Engineer: The target is subunit IIB of a PTS sugar transporter from Treponema phagedenis, and the binder is an antibody Fv.

Target sequence: MKILIVCGSGLGSSFMMEMNVKNILEAEGISGIEVDHTDLSSAKGMQADLYIGTRDITNQFTDFPGEILSLSNMIDKDYIKTELLKKLKEMNVI

Starting design: VH: QVQLVQSGAEVKKPGASVKVSCKASGYNILSALQHWVRQAPGQGLEWIGEFLPDKGIRNYNEKFKSKATMTVDTSTNTAYMELSSLRSEDTAVYYCASIYVDPDDDFAMYWGQGTLVTVSS VL: DIQMTQSPSSLSASVGDRVTITCSASSSVDAVYWYQQKPGKAPKLLIYDDGYLMSGVPSRFSGSGSGTDYTFTISSLQPEDIATYYCQQEHDDLYTFGQGTKVEIK

The predicted pose of the binder on its target:
Amino acid sequence: MKILIVCGSGLGSSFMMEMNVKNILEAEGISGIEVDHTDLSSAKGMQADLYIGTRDITNQFTDFPGEILSLSNMIDKDYIKTELLKKLKEMNVI
Amino acid sequence: QVQLVQSGAEVKKPGASVKVSCKASGYNILSALQHWVRQAPGQGLEWIGEFLPDKGIRNYNEKFKSKATMTVDTSTNTAYMELSSLRSEDTAVYYCASIYVDPDDDFAMYWGQGTLVTVSS
Amino acid sequence: DIQMTQSPSSLSASVGDRVTITCSASSSVDAVYWYQQKPGKAPKLLIYDDGYLMSGVPSRFSGSGSGTDYTFTISSLQPEDIATYYCQQEHDDLYTFGQGTKVEIK
């Protein structure tokens, strides 16, 4: 399974968002999930099972070949964890 | 323990080059986001660039694009920054920094101790 | 290039005081970071992505803002908080520091 973080922001913010998601999965004992990040234009040429971004980015998604998780912020680790785990349960991954 | 150890102070003449090293211990430099920052004596911080070795992405401050070159040697777990065509206004303390996350911990930003580069005739 | 104007350039306050530092960007930025630097030491990242505290950073430190105007606050100044503080913006894979604010105890 692959999660792709789609960012419109710079590399530092993108790297930190990717690391937050990876850290949550590791802390929850969830294995077998690849996490990476990309920009919106590159994301259209990439395949992933779950695309994660803020609402301003995910609102620009059209015809993507996977699930979409829109977050109100990518900073609050507890919020991100709650929403990520809920989505993974809905997808029958966990 | 995580540690960044930089090479020692350097004295250079105008027009020379210098290569500052930044050896990482306790983590793999390929898995971290590297930054280089300088601080002239009595002055504030100035960002030079960032390098994500895992993806081969380098972003430089426009001021430093033709002066600085960031590289990594994975066999020695060491980051490098080379400065060319040195001028007296390049006299500063040069810092490396890494953003890294141990899978068992929150992420952190680690800093080297700084390397003083003095450019004088 | 985006300029970051940090204010004030220095301040003097008593232990227990609320301290506020502002940064204004010349145009909208994606994120703002806050650093502490004690004399003779490397900087230390306190706050990332506008308002998120790094692990181990005391809760008396906070950041807020969006767009061009950003604020850093120490809710109750402590003796160990004597340092120079820097904001740093991130926009389009580029970073710019503010000029710094020197905080002293009166």

Where is the site?

Analyst: It centres on the target's Cys7 to Gly10 loop and the following helix, which presents Leu11, Phe15, Met16 and Met19. Asp36 and His37 lie on one flank, Ile75 to Lys77 on the other. All structures and binding outcomes here are computed predictions, not measurements. Numbering is sequential along each chain; binder residues are marked VH or VL, and unmarked residues are the target's.

Engineer: How should VH Leu52Asp + VH Lys55Arg rank against the starting design?

Analyst: Below it in predicted binding, so the start remains the running best. In CDR-H2, VH Leu52 rests against Leu11 and Phe15, while VH Lys55 forms a salt bridge with Asp36 and touches His37. The variant cannot be placed reliably, but a carboxylate plausibly suits that hydrophobic patch poorly.

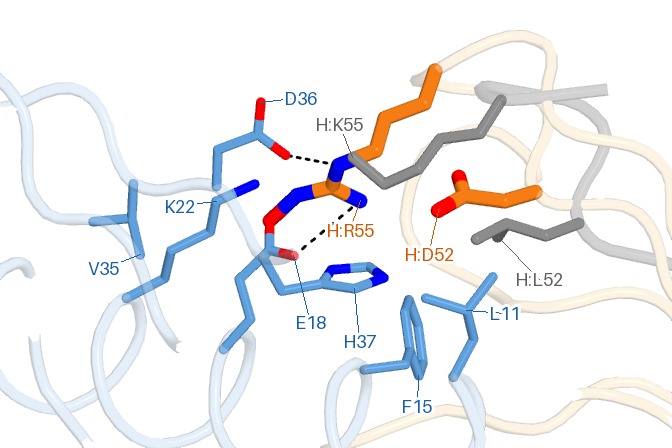
VH Leu52Asp + VH Lys55Arg near target Leu11, Phe15 and Asp36, with old side chains gray, new ones orange and target residues blue. In every panel, a dashed line is a polar contact in that particular model; the text follows the consensus of the predictions, so the two can differ.

Engineer: Is VH Leu33Ile + VL Tyr48Leu likely to make the binder stickier?

Analyst: No, it is predicted to be less sticky. VH Leu33 in CDR-H1 contacts Leu11 and Phe15, and the framework's VL Tyr48 contacts Met16. Both replacements are hydrophobic, so shape may be the issue, though the new arrangement is too uncertain to tell.

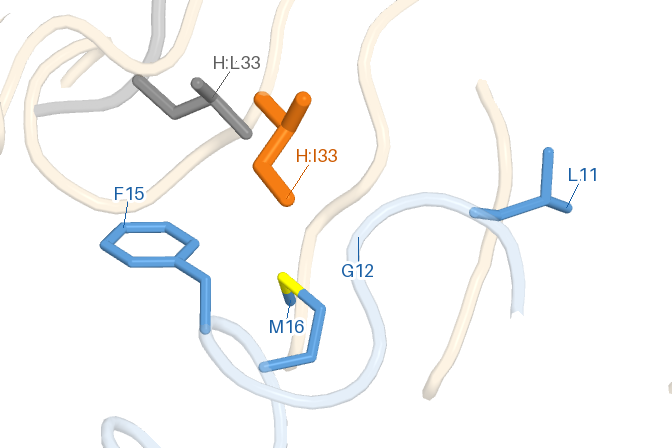
VH Leu33Ile beside target Leu11, Phe15 and Met16.

Engineer: Is VH Lys55Leu + VL Tyr52Arg expected to bind less well than the running best?

Analyst: Yes, far weaker binding is predicted. Leucine cannot keep the salt bridge to Asp36, and CDR-L2 gives up a tyrosine that hydrogen-bonds to the backbone of Ile75 through Lys77. Where the new side chains settle is unclear.

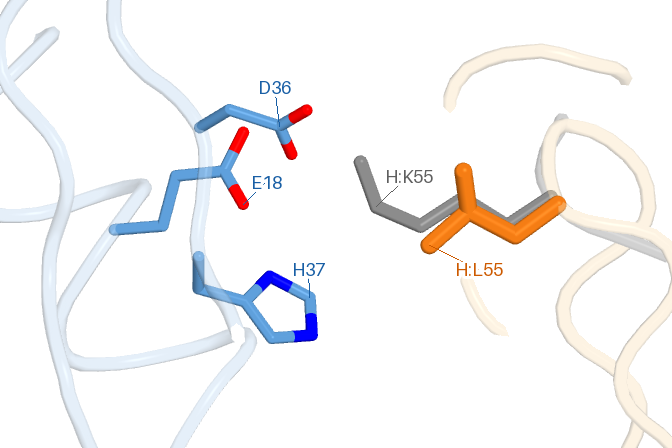
VH Lys55Leu, laid onto the earlier pose, near target Glu18, Asp36 and His37.

Engineer: How does VH Leu52Gln + VH Lys55Leu affect recognition of the target?

Analyst: Predicted recognition suffers greatly. A polar amide replaces the leucine beside Leu11 and Phe15, and the charge facing Asp36 disappears again. Either could matter, and no dependable structure shows the new contacts.

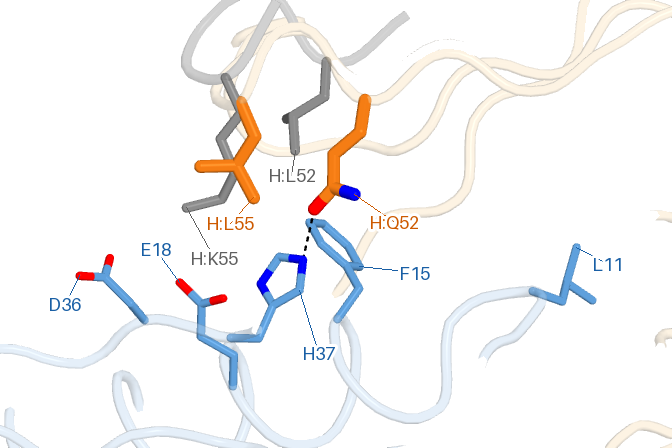
VH Leu52Gln + VH Lys55Leu near target Leu11, Phe15 and Asp36.

Engineer: Where should VL Asp30Thr + VL Tyr33Phe rank against the running best?

Analyst: About level in predicted binding, so neither is kept. In CDR-L1, VL Thr30 touches Ser9 as the aspartate does. VL Phe33 loses the tyrosine's hydrogen bond to Ser13 and its contact with Met16, suggesting these are dispensable, although a new salt bridge from VH Lys55 to Glu18 may compensate.

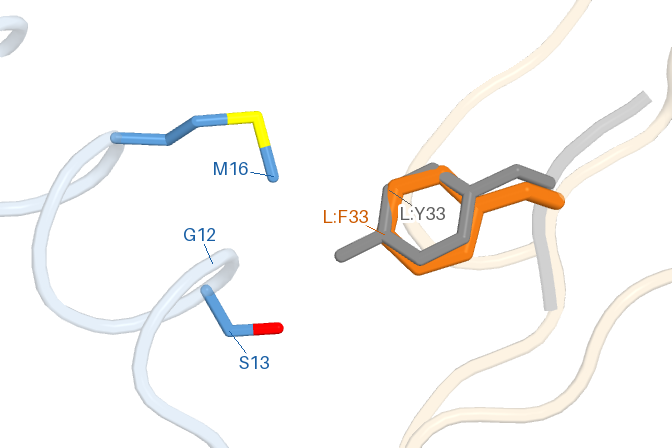
VL Tyr33Phe beside target Gly12, Ser13 and Met16.

Engineer: Is VH Ile57Val likely to give a stickier binder?

Analyst: No, predicted binding is about unchanged, and the start still stands. The isoleucine in CDR-H2 lies against Leu11, which the shorter valine only grazes. Contacts elsewhere show both gains and losses.

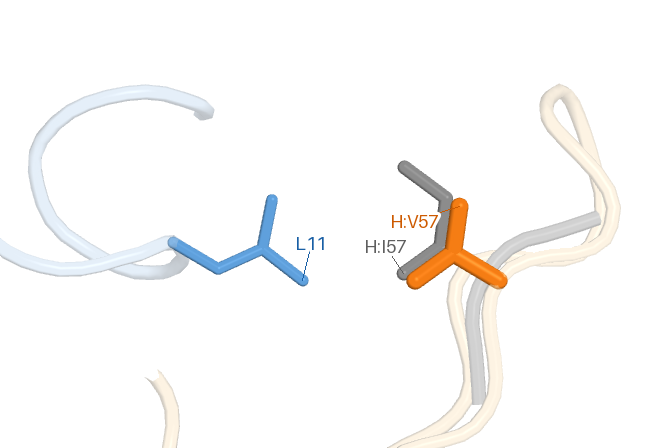
VH Ile57Val beside target Leu11, with the old binder laid onto the new pose.

Engineer: Is weaker binding predicted for VH Leu52Trp + VH Ile57Glu?

Analyst: No, better binding is predicted, and this becomes the running best. VH Trp52 keeps the contacts with Leu11 and Phe15 and extends to Glu18, Met19 and His37. VH Glu57 still touches Leu11 and adds a hydrogen bond to His37. The broad indole ring plausibly covers the helix more fully while the carboxylate serves its polar edge, but this step cannot separate their contributions.

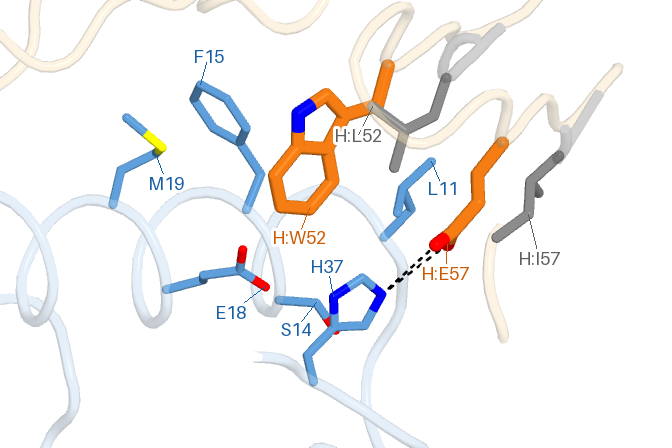
VH Leu52Trp + VH Ile57Glu with target Leu11, Phe15, Glu18, Met19 and His37.

Engineer: Building on that, what does VH Asp104Glu + VL Asp30Asn do to recognition?

Analyst: Predicted recognition looks essentially the same, so the pair is dropped. VH position 104 in CDR-H3 has no lasting target contact with either acid. VL Asn30 retains the contact with Ser9, which apparently needs no negative charge.

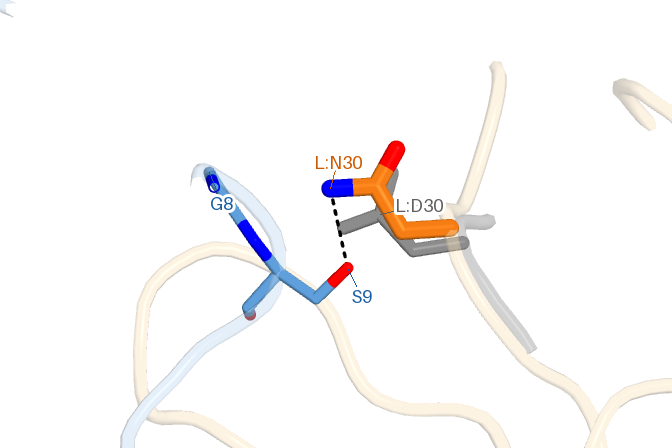
VL Asp30Asn beside target Gly8 and Ser9.

Engineer: How should VH Trp52Ile + VH Val101Met rank?

Analyst: Far below the running best in predicted binding. It removes the ring spanning Leu11, Phe15, Met19 and their neighbours, and lengthens the CDR-H3 side chain resting on Met19. Losing the ring is a plausible cause, but with no trustworthy structure and both mutations together, blame stays open.

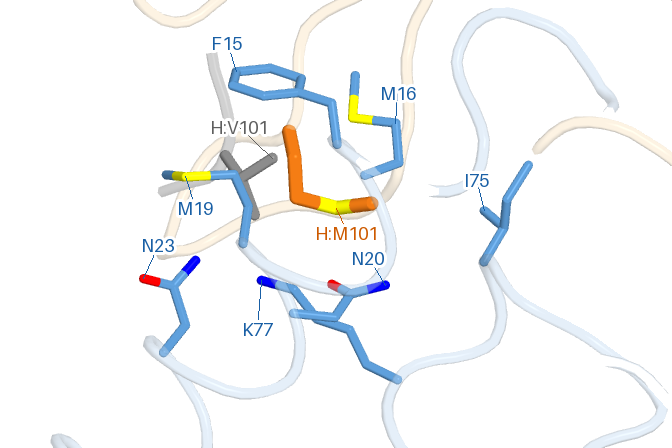
VH Val101Met near target Phe15, Met16, Met19 and Asn23.

Engineer: Is VH Leu33Met likely to increase stickiness?

Analyst: No, the binder is predicted to be less sticky. Methionine touches Leu11 and Phe15 just as leucine does, but VL Glu90 in CDR-L3 loses its hydrogen bonds to Gly12 and Ser13. The longer side chain may disturb how the start of the target helix sits against VL.

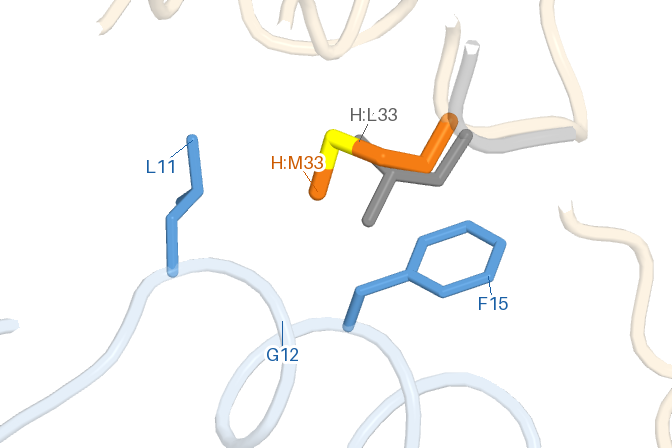
VH Leu33Met beside target Leu11, Gly12 and Phe15.

Engineer: Is VL Tyr33Leu + VL Tyr52Arg predicted to bind less well than the running best?

Analyst: No, comparable binding is expected, and the running best stays. VL Leu33 gives up the tyrosine's contact with Met16. VL Tyr52 only brushes Asn73 in this background, whereas the arginine forms a salt bridge with Asp76. The changes may offset each other, or both may matter little.

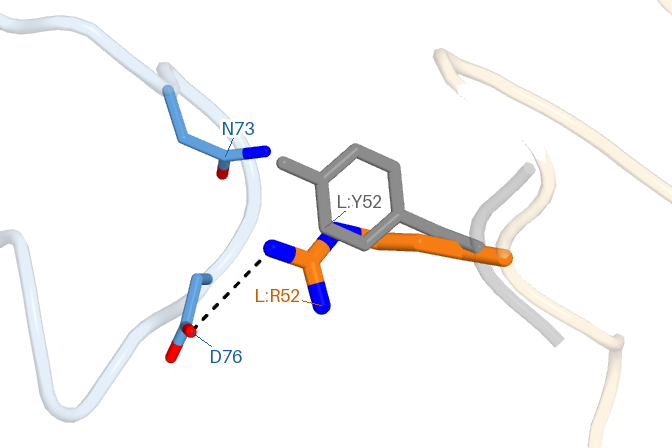
VL Tyr52Arg near target Asn73 and Asp76.

Engineer: Help me understand the effect of VH Asp105Gly + VL Asp93Tyr on recognition.

Analyst: Predicted recognition improves, and both mutations join the running best. In CDR-L3, VL Tyr93 trades the aspartate's hydrogen bond to the Leu11 backbone for one to the Cys7 backbone. It keeps the backbone bond with Ser9 and lies across Gly8, Gly10 and Leu11; glycines leave backbone exposed, which plausibly suits a flat ring. In CDR-H3, VH Gly105 makes a backbone hydrogen bond to Lys77, which the aspartate scarcely reaches. Either mutation could supply the gain.

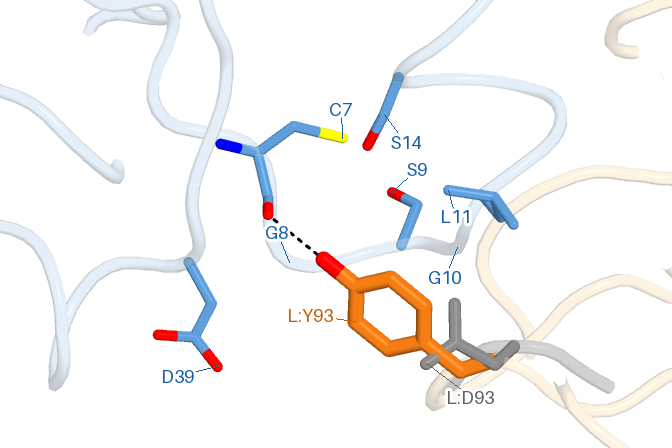
VL Asp93Tyr alongside target Cys7 to Leu11 and Asp39.

Engineer: Where does VH Leu33Ile + VL Glu90Ala rank against that design?

Analyst: Far below it in predicted binding. VL Glu90 hydrogen-bonds to the Gly12 and Ser13 backbone and the Ser13 side chain, while alanine merely grazes Ser9. A helix's first turn exposes backbone NH groups, natural partners for a carboxylate. VH Ile33 also loses Leu11 while keeping Phe15, and the binder shifts on the target, so both mutations may contribute.

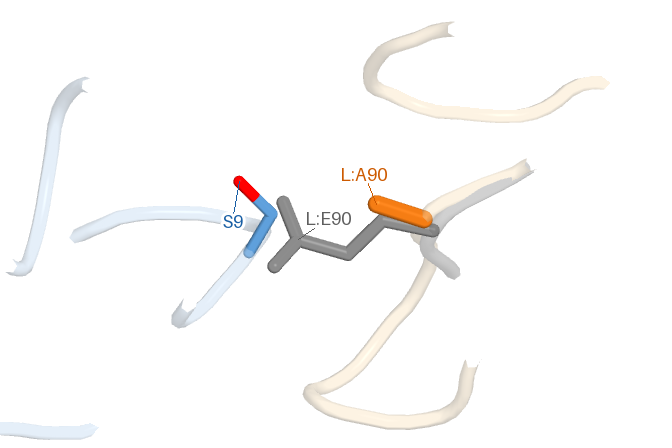
VL Glu90Ala near target Ser9, with the old binder laid onto the new pose.

Engineer: Is VH Val101Leu likely to make the binder stickier?

Analyst: Yes, it is predicted to be stickier, and the mutation is carried forward. Leucine keeps valine's contact with Met19 and also reaches Asn23, a turn further along the helix. As the only mutation it earns the credit, probably through that extra reach.

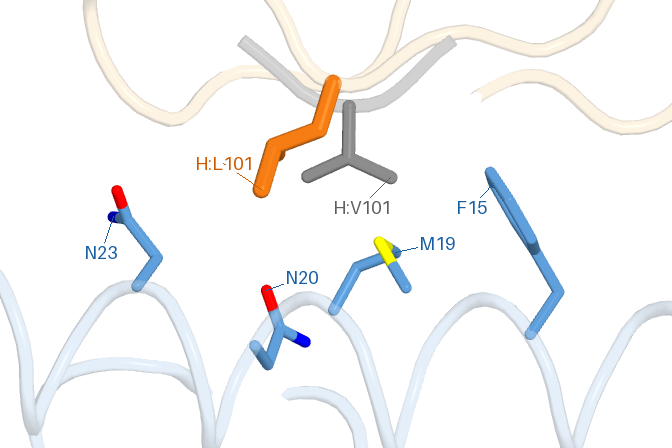
VH Val101Leu beside target Phe15, Met19, Asn20 and Asn23.

Engineer: Would one expect VH Leu33Lys to bind less well?

Analyst: Yes, much weaker binding is predicted. Lysine keeps Phe15 but exchanges leucine's packing against Leu11 for a hydrogen bond to its backbone, and VH Trp52 loses Leu11 and Met19. New polar contacts appear elsewhere, yet they seemingly cannot repay the cost of a charge in this hydrophobic patch.

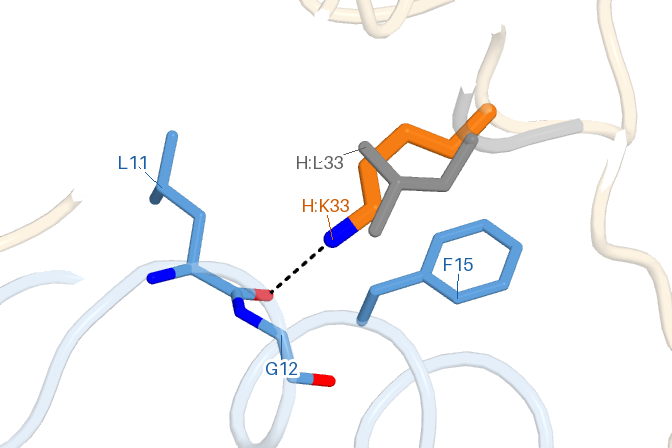
VH Leu33Lys beside target Leu11, Gly12 and Phe15.

Engineer: What happens to recognition with VH Gly105Ala + VL Tyr93His?

Analyst: It is predicted to suffer badly, so neither is kept. VH Ala105 preserves the backbone bond to Lys77. VL His93 only skims Ser9 and Gly10, losing the tyrosine's hydrogen bonds and its spread over Gly8, Leu11 and Asp39. That points toward the loss of the tyrosine, though this step does not isolate it.

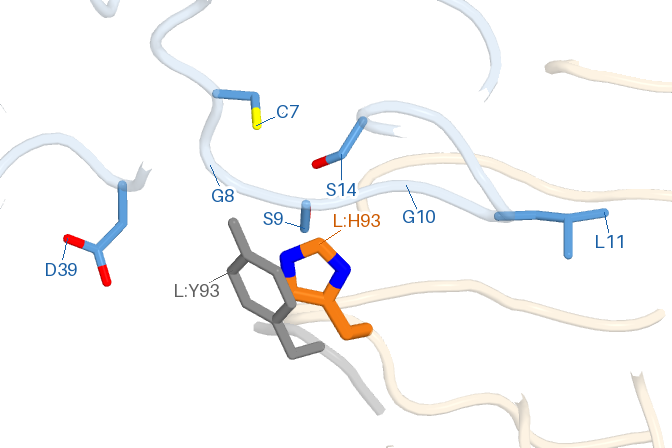
VL Tyr93His alongside target Cys7 to Leu11 and Asp39.

Engineer: Which design is best overall?

Analyst: The one carrying VH Leu52Trp + VH Ile57Glu + VH Val101Leu + VH Asp105Gly + VL Asp93Tyr. Its predicted binding is far better than the start's, and its interface is modelled with confidence.

Final design: VH: QVQLVQSGAEVKKPGASVKVSCKASGYNILSALQHWVRQAPGQGLEWIGEFWPDKGERNYNEKFKSKATMTVDTSTNTAYMELSSLRSEDTAVYYCASIYLDPDGDFAMYWGQGTLVTVSS VL: DIQMTQSPSSLSASVGDRVTITCSASSSVDAVYWYQQKPGKAPKLLIYDDGYLMSGVPSRFSGSGSGTDYTFTISSLQPEDIATYYCQQEHDYLYTFGQGTKVEIK

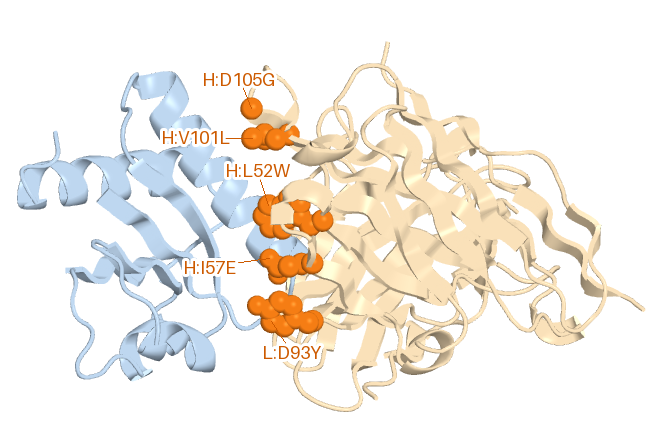
The final complex, with the target pale blue, the binder pale orange and side chains that differ from the start as orange spheres.

Engineer: What does this target want from a binder?

Analyst: The predictions favor well-fitted hydrophobic cover for the helix: VH Leu33 on Leu11 and Phe15, a broad aromatic at VH 52, and VH Leu101 reaching Met19 and Asn23. VH Ile99 and VH Phe107 add to that surface, though neither is varied. At the glycine-rich loop and helix start, they favor VL Tyr93 lying along the backbone and VL Glu90 accepting hydrogen bonds. On the flanks, VH Glu57 meets His37, VH Lys55 pairs with Glu18 and Asp36, and VH Asp106 and the VH Gly105 backbone hold Lys77. Of these preferences, only those at VH 33 and VH 101 rest on single mutations.

VL positions 30 and 33 look tolerant. The predictions argue against charge or altered shape at VH 33, and against variants that put small or polar residues at VH 52, replace VH Lys55, strip the carboxylate from VL 90, or shrink the ring at VL 93.